Minibinder variants against an E. coli SMI1/KNR4 family protein, mutation by mutation

The target is an SMI1/KNR4 family protein from Escherichia coli.

Target sequence: MAIEISHGISNLDIEKISSLYGITFPNSYINFLSNYNGLFIGSNSYCSIPCLKVDDGEIEFQELYGINTSNPLFDLTKVNNIRDEIVVFKQPFIIGADPVDNFFLFSGNKNDAAIYYWDRTHIHFGDGFDYHEVNEEGNIYMIFEDFSDFYNAIISNVGGENNIIKVIF

Starting minibinder, the first parent: MSDFLKYLLFMLRVESSKIESAKEKLEAFLDSLAESDDDPPDEEAIYEFYSLAREYNKAEFGYKFLLKKFFKKLKEESK

Co-folded model of the target and the binder:
């Protein structure tokens, strides 16, 4: 399974996006953007990440978006046009997705480095199983305490860094 | 059939609609490219093709992914 990454970008470009969206990115996410600036599980595939908060015990992951990518389909600004739908957070910021556009995001709250999962399609909603962790609908979950843990879970579940291929997005 | 399976069928219809929308965009682009007599596609046209093809492929894969979830849940409920 090939893991595609893009070109890293300058801290100046990262700071422009941070300022535009009113969010302070954690250092681990800054390092990801600086070195890779986008990640995609190739061949129209995904990986599974263990998650005890959902009925099936796992969620799926396909991509992390980048800044100023050559292909605008991977661009953070395009996906964040819908951030206003996440009403439980004031300054949410979408960073990644599964195959059906359930999203991974930061809350945007100062000093909150956690990764949240937004199950927009309710594909993890089981009969009589409902976590009211973040919102009343029970479809937004805190899944990792920081981006570093999230990134390491992705890499672990795709067989490690040996599968990484640098491409141009 | 359970309410959850009915909801998954609804989600399959949503993904099917995305497939149709993405296919229409791709076909419109290919038609416009075919009408450009004697002009080879430039680098911008190639990137647009990849972008539209990705949108189509992603929607089609999302449908397949949901279908897998549906059959898994159907099997679990048949026990």
């Amino acid at each position: 399974m090939a893991i595609e990454i893009s070109h890293g970008i300058s801290n100046l470009d990262i700071e422009k996006i941070s300022s535009l969206y009113g969010i302070t990115f954690p250092n681990s996410y800054i390092n990801f953007l600086s070195n890779y600036n986008g990640l995609f599980i190739g061949s129209n595939s995904y990986c599974s990440i263990p998650c005890l908060k959902v009925d099936d015990g796992e969620i799926e992951f396909q991509e992390l978006y980048g800044i100023n990518t050559s292909n605008p389909l991977f661009d953070l600004t395009k996906v964040n046009n819908i951030r206003d739908e996440i009403v439980v957070f004031k300054q949410p910021f979408i960073i990644g997705a599964d195959p059906v556009d359930n999203f991974f995001l930061f809350s945007g709250n100062k000093n909150d480095a956690a990764i949240y999962y937004w199950d927009r399609t309710h594909i993890h909603f089981g009969d009589g199983f409902d976590y009211h962790e973040v919102n009343e609908e029970g479809n937004i979950y805190m899944i990792f305490e920081d981006f570093s843990d999230f990134y390491n879970a992705i890499i672990s579940n795709v067989g490690g860094e040996n599968n990484i291929i640098k491409v141009i997005f | 059939m359970s309410d959850f399976l009915k909801y998954l069928l609804f989600m399959l219809r949503v993904e099917s609609s995305k497939i149709e929308s993405a296919k229409e965009k791709l076909e419109a682009f290919l038609d416009s490219l075919a009408e450009s007599d004697d002009d080879p596609p430039d680098e911008e046209a190639i990137y647009e093709f990849y972008s539209l093809a990705r949108e189509y492929n992603k929607a089609e894969f999302g449908y397949k992914f949901l279908l897998k979830k549906f059959f898994k849940k159907l099997k679990e409920e048949s026990k």

All structures and binding outcomes discussed here were predicted by computer, and none were measured in the lab.

1. The first variant was p.Lys58Trp + p.Phe61Tyr, both on the binder's second helix. The predicted outcome for engagement of the target was a large loss, so the parent stayed as it was. In the parent, binder Lys58 formed salt bridges with target Glu63 and Asp101, while Phe61 packed against target Asn44, Ser45, Tyr46 and Pro99. With both mutations in place, the model could not settle on a reliable arrangement at either position. Tryptophan carries no charge to offer the two acids, which may be part of the problem, but the pair can't be separated here.

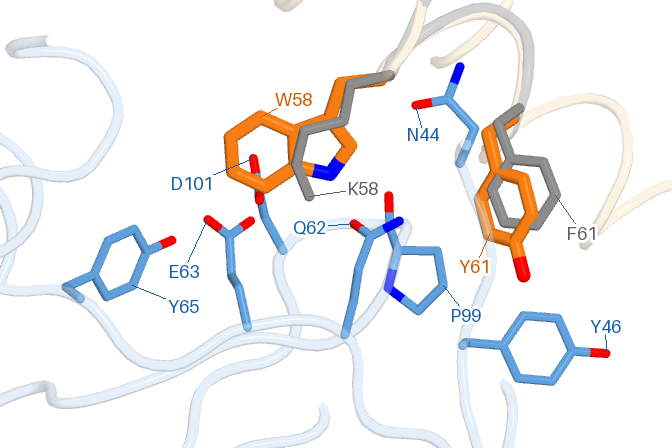
Close-up of p.Phe61Tyr and p.Lys58Trp, with the variant laid onto the parent's pose (old side chains gray, new ones orange, target residues blue), showing target Asn44, Tyr46, Gln62, Glu63, Tyr65, Pro99 and Asp101. Each close-up shows one of several predicted models, with close polar atoms joined by dashes; a bond that most other predictions lack is treated as absent in the text.

2. Next came p.Glu15Lys + p.Leu66Asp, one mutation on each helix. Computed scoring placed it below the parent, and neither mutation was kept. Glu15 had only grazed target Val100, whereas Leu66 packed on target Ile123. Neither new side chain could be placed with confidence. Putting a charged aspartate where a leucine had met an isoleucine is a plausible cause, though the variant doesn't isolate it from the change at 15.

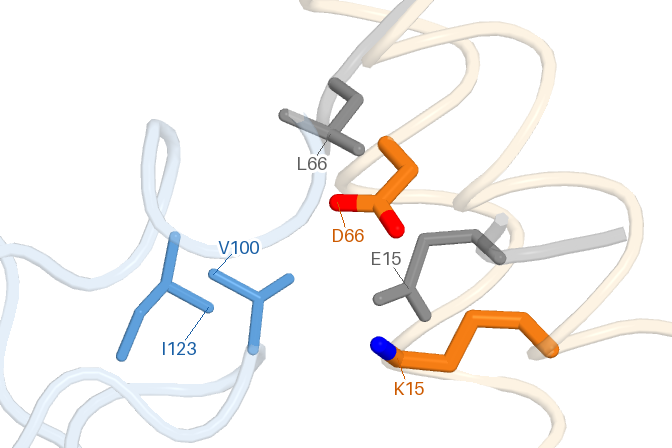
Close-up of p.Glu15Lys and p.Leu66Asp, with target Val100 and Ile123.

3. p.Asn57Val changed a polar residue on helix 2 to a greasy one. Its predicted effect on target engagement was roughly nil, comparable to the parent, and it was not carried forward. Asn57 made only a slight contact with target Asn44, and Val57 did the same. Elsewhere, binder Tyr7 lost its packing on target His122. With so little contact at position 57 in this pose, there was probably not much to gain or lose.

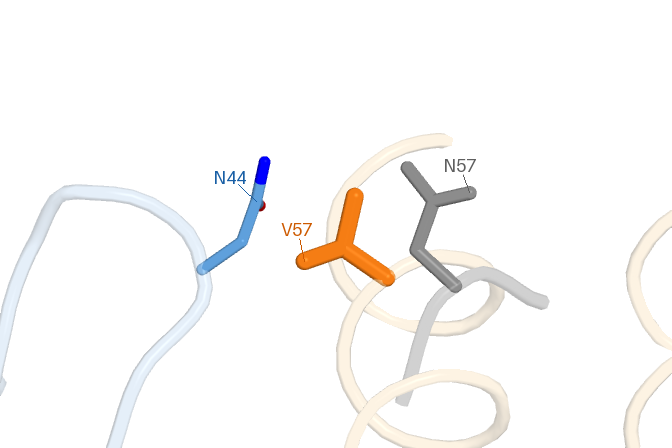
Close-up of p.Asn57Val, with target Asn44.

4. p.Tyr7His + p.Glu76Lys altered one residue on helix 1 and another on helix 2. In simulations of the complex, this variant was predicted to bind more favorably than the parent, so both mutations were carried forward. Tyr7 had packed on target Thr121 and His122; His7 kept that packing and added a hydrogen bond to the backbone of Thr121. Glu76 had sat near target Asp56, acid beside acid, and Lys76 formed a salt bridge with it instead. Binder Glu55 also gained packing on target Leu73. Swapping a like charge for an opposite one is an attractive explanation, but the two mutations were not tested apart.

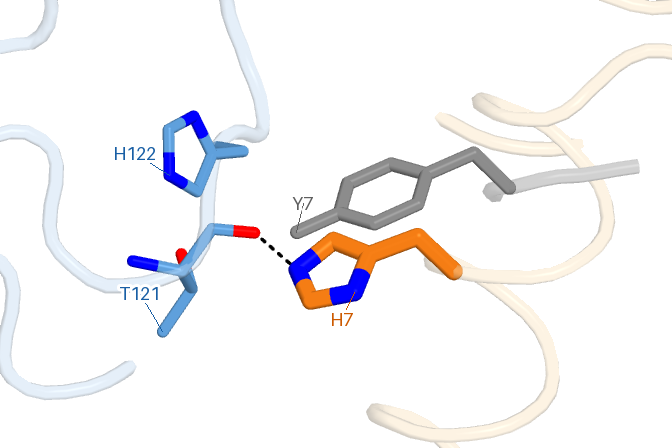
Close-up of p.Tyr7His, with target Thr121 and His122.

5. p.Phe61His was tried alone on the new parent. It was predicted to strengthen the complex by a large margin, and it was carried forward. Phe61 had packed on target Asn44, Ser45, Tyr46 and Pro99. His61 packed on Ile41, Gln62 and Pro99, and hydrogen-bonded to Gln62 and to the backbone of Ser45. The pose shifted too: Tyr47 reached target Ile168 and Arg54 packed on Phe40 and Phe169, while His7 lost its packing on Thr121, Lys18 its salt bridge with Asp101, and Phe65 its contact with Tyr46. Histidine is both aromatic and polar, so it probably suits this mixed patch better than phenylalanine, though the shift may have contributed.

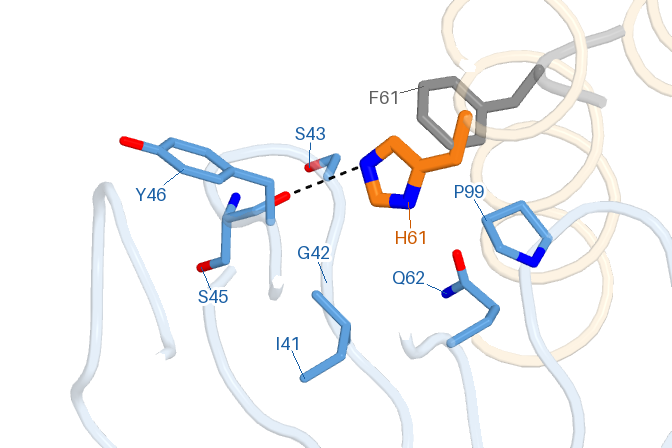
Close-up of p.Phe61His, with target Ile41, Gly42, Ser43, Ser45, Tyr46, Gln62 and Pro99.

6. p.Arg54Glu + p.Lys58Phe replaced two basic residues on helix 2. With them, the modelled complex seemed much more loosely bound, and the parent was retained. Arg54 had formed a salt bridge with target Glu4 and packed on Phe40, Phe74 and Phe169. Lys58 had bridged Glu63 and Asp101 while packing on Phe40, Gln62 and Pro99. No trustworthy placement emerged for either replacement. Losing positive charge opposite several target acids likely hurt, but the share of each mutation is unknown.

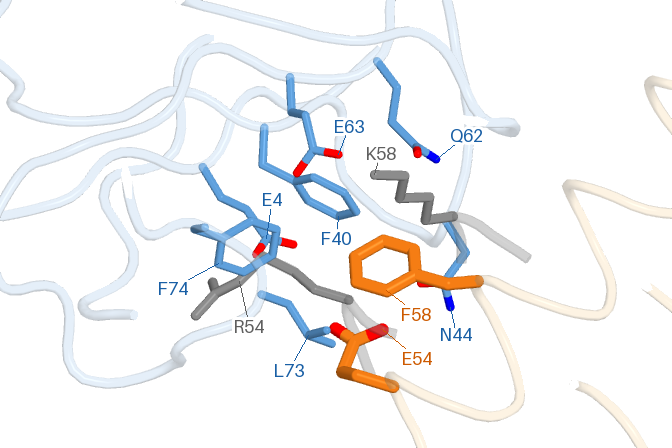
Close-up of p.Lys58Phe and p.Arg54Glu, with target Glu4, Phe40, Asn44, Gln62, Glu63, Leu73 and Phe74.

7. p.Phe4Lys + p.Ser16Ala + p.Lys73Arg combined two helix 1 mutations with one on helix 2. The predicted outcome for target engagement was a loss, and none of the three was kept. Phe4 had packed on target His122; Lys4 instead formed a salt bridge with Asp55 and hydrogen bonds to the backbone of Ile123 and Phe125. Position 16 had no steady contact before or after. Lys73 had none either, but Arg73 bridged Asp55 and Asp127. The pose moved, with His61 gaining packing on Asn44, Ser45 and Tyr46, while Glu15 lost Val100, Tyr47 lost Ile168 and Asn57 lost Phe40. The new salt bridges evidently did not make up for whatever was lost, and the contacts don't show which change mattered.

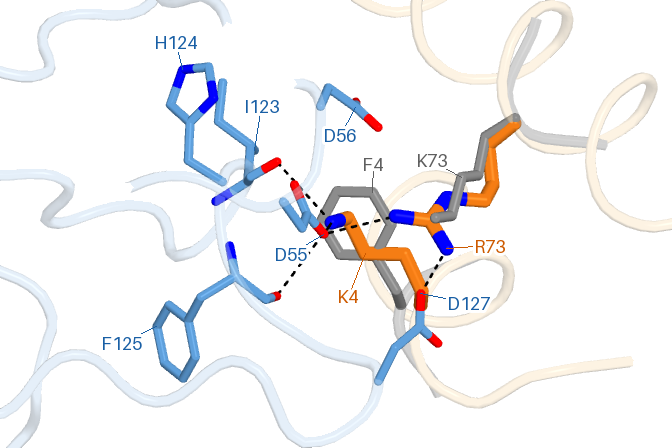
Close-up of p.Phe4Lys and p.Lys73Arg, with the old binder laid onto the new pose, showing target Asp55, Asp56, Ile123, His124, Phe125 and Asp127.

8. p.Phe4Lys was then made by itself. Computed scoring again put it below the parent, so Phe4 stayed. This shows that the position 4 mutation was enough to cause a predicted loss in this parent. Lys4 gave up the packing on target His122 for a salt bridge with Asp55 and a hydrogen bond to the backbone of Phe125. As the pose shifted, His61 gained Asn44 and Ser45 and Phe65 gained Tyr46, but Glu15 lost Val100, Tyr47 lost Ile168 and Ser51 lost its hydrogen bond to Asn71. The loss of an aromatic side chain may explain the result, at least in this pose.

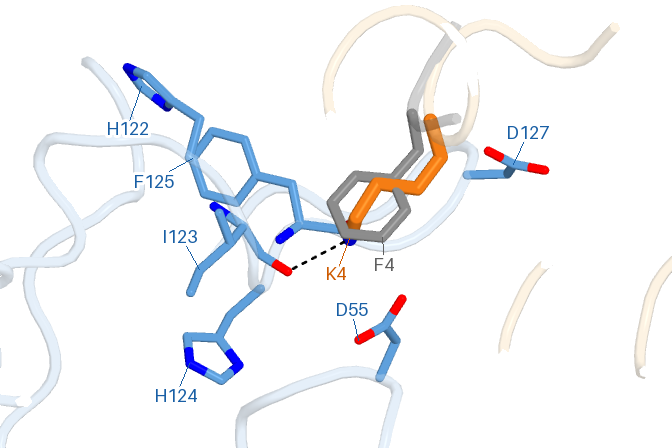
Close-up of p.Phe4Lys, with the old binder laid onto the new pose, showing target Asp55, His122, Ile123, His124, Phe125 and Asp127.

9. p.Gly62Val added bulk on helix 2. Its predicted effect on engagement was a reduction relative to the parent, and glycine was kept. Both residues only brushed target Pro99 and Val100. The differences lay elsewhere: Met11 gained Ile123, Arg54 gained Asn71 and His61 gained Asn44, while Glu15 lost Val100, Tyr47 lost Ile168 and Ser51 lost its hydrogen bond to Asn71. The larger side chain may have pushed the pose aside, since its own contacts don't account for the drop.

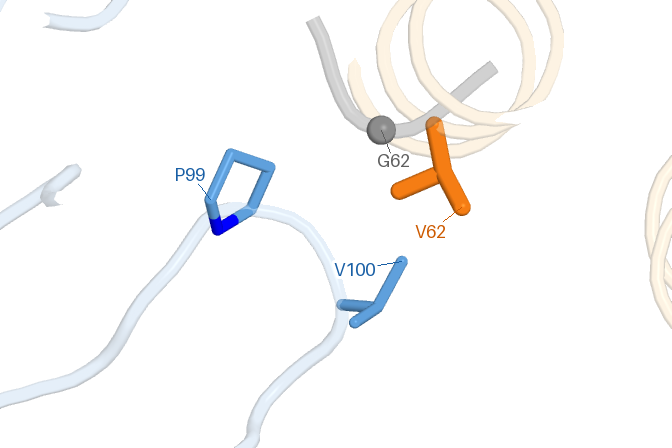
Close-up of p.Gly62Val, with target Pro99 and Val100.

10. p.Lys58Ser tested position 58 alone. In simulations of the complex, it was predicted to bind far less favorably than the parent, and it was dropped. The salt bridges from Lys58 to target Glu63 and Asp101 disappeared, and its packing on Phe40, Gln62 and Pro99 shrank to light touches. Glu55 also lost Leu73. Serine is short and uncharged, so it probably can't do either of lysine's jobs here.

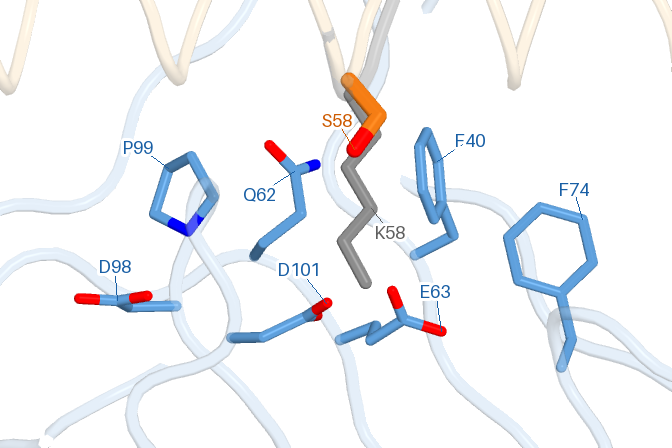
Close-up of p.Lys58Ser, with target Phe40, Gln62, Glu63, Phe74, Asp98, Pro99 and Asp101.

11. p.His61Glu + p.Gly62Thr changed two neighbors on helix 2. The pair was predicted to weaken the complex, and the parent stood. His61 had packed on target Ile41, Gln62 and Pro99 and hydrogen-bonded to Gln62 and the backbone of Ser45; Glu61 merely packed on Asn44. Thr62 gained a hydrogen bond to the backbone of Pro99. With the pose shifted, Met11 gained Val100 and Ile123 and Lys58 a hydrogen bond to Gln62, while Glu15 lost Val100, Tyr47 lost Ile168 and Ser51 lost its hydrogen bond to Asn71. Glutamate lacks histidine's aromatic ring, which may matter, but the mutations were not separated.

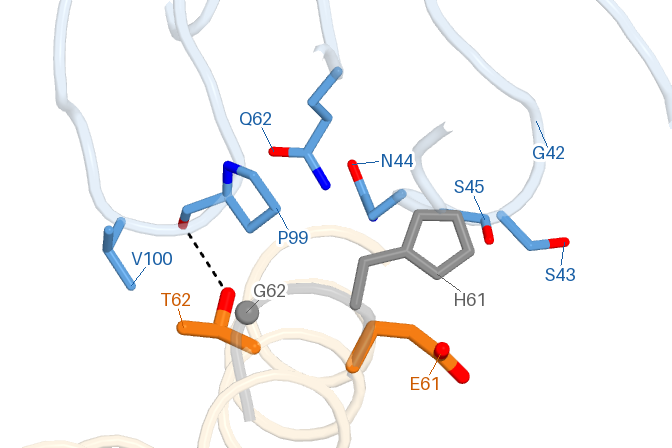
Close-up of p.His61Glu and p.Gly62Thr, with target Gly42, Ser43, Asn44, Ser45, Gln62, Pro99 and Val100.

12. p.Lys58Phe + p.Lys68Met removed two lysines from helix 2. The computed complex seemed far more loosely bound, and neither mutation was kept. Phe58 packed on target Gln62, Leu73 and Phe74, but the salt bridges to Glu63 and Asp101 were gone. Lys68 had bridged target Glu58, and Met68 only grazed Tyr46. His61 picked up contacts with Asn44 and Ser45, while Asn57 lost those with Phe40, Ile41 and Ser43. Greasy packing apparently did not compensate for the missing charges.

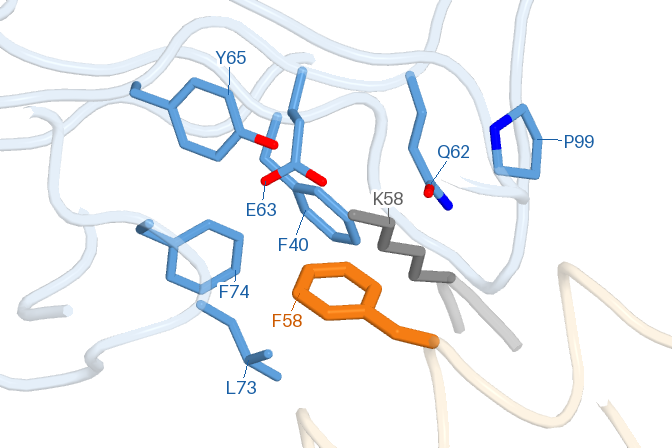
Close-up of p.Lys58Phe, with target Phe40, Gln62, Glu63, Tyr65, Leu73, Phe74 and Pro99.

13. p.Phe4Tyr kept an aromatic ring at position 4. The predicted outcome was essentially no change, and the parent was retained. Tyr4 hydrogen-bonded to target Thr121 and His122 and packed on both as well as on Phe125, where Phe4 had packed on His122 alone. Asn57 lost a hydrogen bond to the backbone of Ile41. Tyrosine preserves the ring, which may be why the prediction held steady, yet its extra contacts brought no predicted gain.

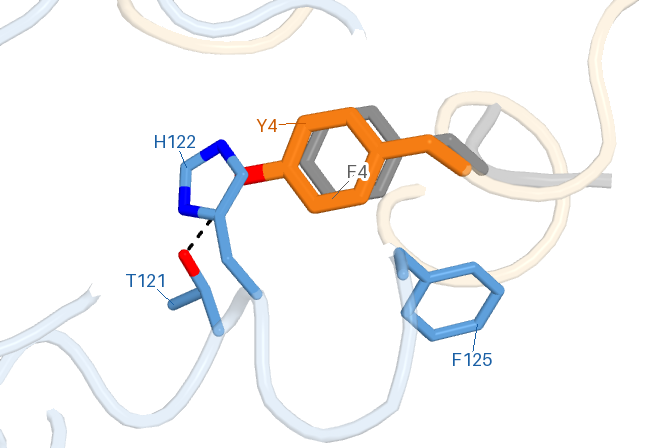
Close-up of p.Phe4Tyr, with target Thr121, His122 and Phe125.

14. p.Asp3Pro + p.Ser16Ala + p.Ala45Thr combined two mutations on helix 1 with one on helix 2. Computed scoring placed it above the parent, and all three were carried forward. Asp3 had only skimmed target Phe125, and Pro3 had no steady contact. Positions 16 and 45 had no steady target contact before or after. The contacts therefore don't explain the improvement, and no single mutation can be credited.

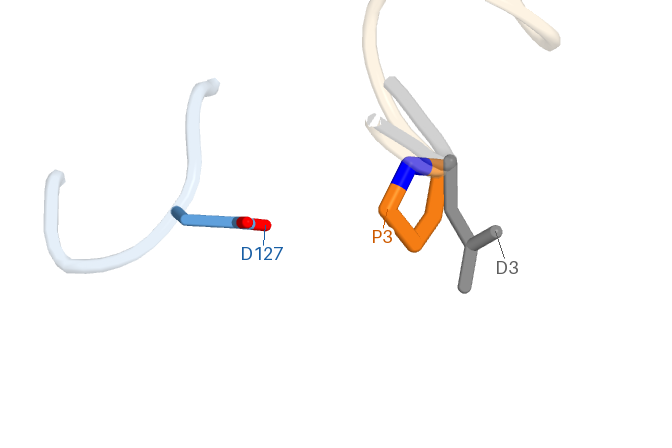
Close-up of p.Asp3Pro, with the old binder laid onto the new pose, showing target Asp127.

15. p.Phe4Lys + p.Lys18Ile + p.Asn57Val brought two earlier mutations back in the new parent. The predicted effect on engagement was comparable to the parent, so nothing was carried forward. Phe4 now packed on target Ile123, Phe125 and Gly126; Lys4 kept just a hydrogen bond to the backbone of Phe125. Position 18 had no steady contact either way. Val57 packed on Phe40, Gly42 and Ser43, where Asn57 had met only Ser43. Tyr47 gained Ser70, His61 the backbone of Gly42 and Lys69 His124, while Glu15 lost Val100 and Tyr50 lost Val167. Added packing from valine may have offset the loss of Phe4, but that remains a guess.

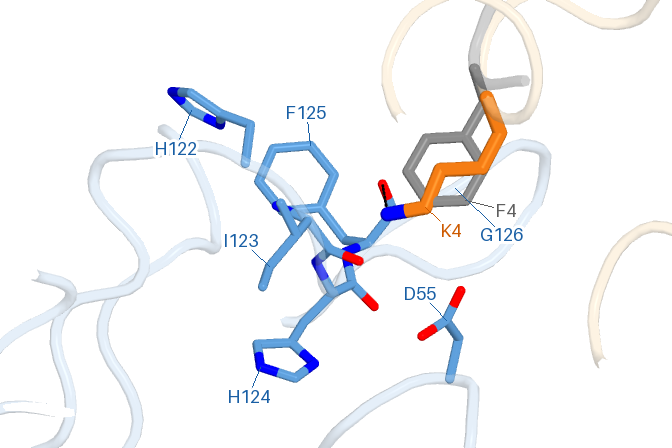
Close-up of p.Phe4Lys, with target Asp55, His122, Ile123, His124, Phe125 and Gly126.

16. p.Ala53Asn changed a helix 2 residue with no steady target contact. In simulations, the variant was predicted to bind about as favorably as the parent, and it was not adopted. Asn53 made no steady contact either. His61 gained a hydrogen bond to the backbone of Gly42, and Tyr47 lost packing on Phe169. A position facing no target residue would be expected to have little influence.

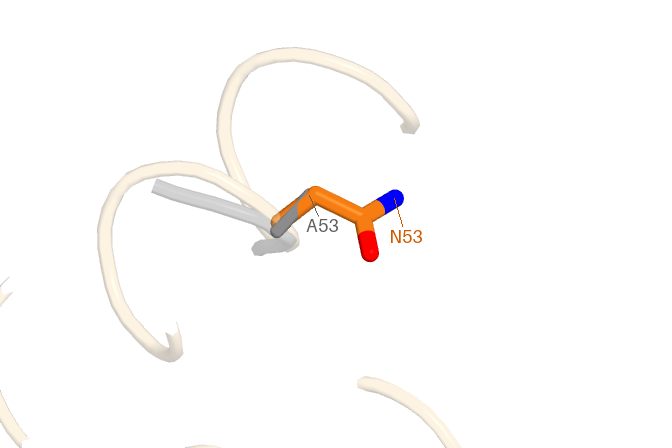
Close-up of p.Ala53Asn, where no target residue lies close enough to be drawn.

The best design overall was therefore the parent set in paragraph 14, carrying p.Asp3Pro, p.Tyr7His, p.Ser16Ala, p.Ala45Thr, p.Phe61His and p.Glu76Lys. It was predicted to bind far better than the starting design.

Final sequence: MSPFLKHLLFMLRVEASKIESAKEKLEAFLDSLAESDDDPPDEETIYEFYSLAREYNKAEHGYKFLLKKFFKKLKKESK

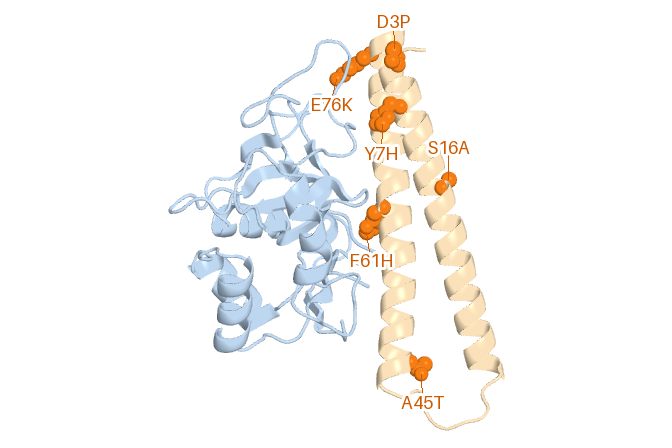
The whole final complex, with the target pale blue, the binder pale orange and the side chains that differ from the start shown as orange spheres.

What this target wants from a binder, as far as the predictions go, is mostly a well-matched second helix. Position 58 should be lysine, facing target Glu63 and Asp101: every replacement tried there fared far worse, and serine did so alone. Arg54 suits Glu4 and the aromatic residues around it, though its only replacement was tested alongside a change at 58. Position 61 favors histidine over phenylalanine, while tyrosine and glutamate were tried only in combinations that lost. Glycine looks best at 62, since valine alone was worse.

On the first helix, position 4 accepts either Phe or Tyr. Lysine there was a loss by itself in one parent but came out level in a later one alongside other mutations. Around target Val100 and Ile123, the predictions favor greasy side chains such as Met11 on helix 1 and Phe65 and Leu66 on helix 2, and a charge at 66 is probably best avoided, though it was tried only in a pair. Lys68 and Lys69 face target acids (Glu58 for the first, Asp55 and Asp56 for the second), so basic residues make sense there, though Lys68 was changed only together with Lys58 and Lys69 was never changed. Positions 53 and 57 appear tolerant, and the mutations tried at them did not bring a predicted gain.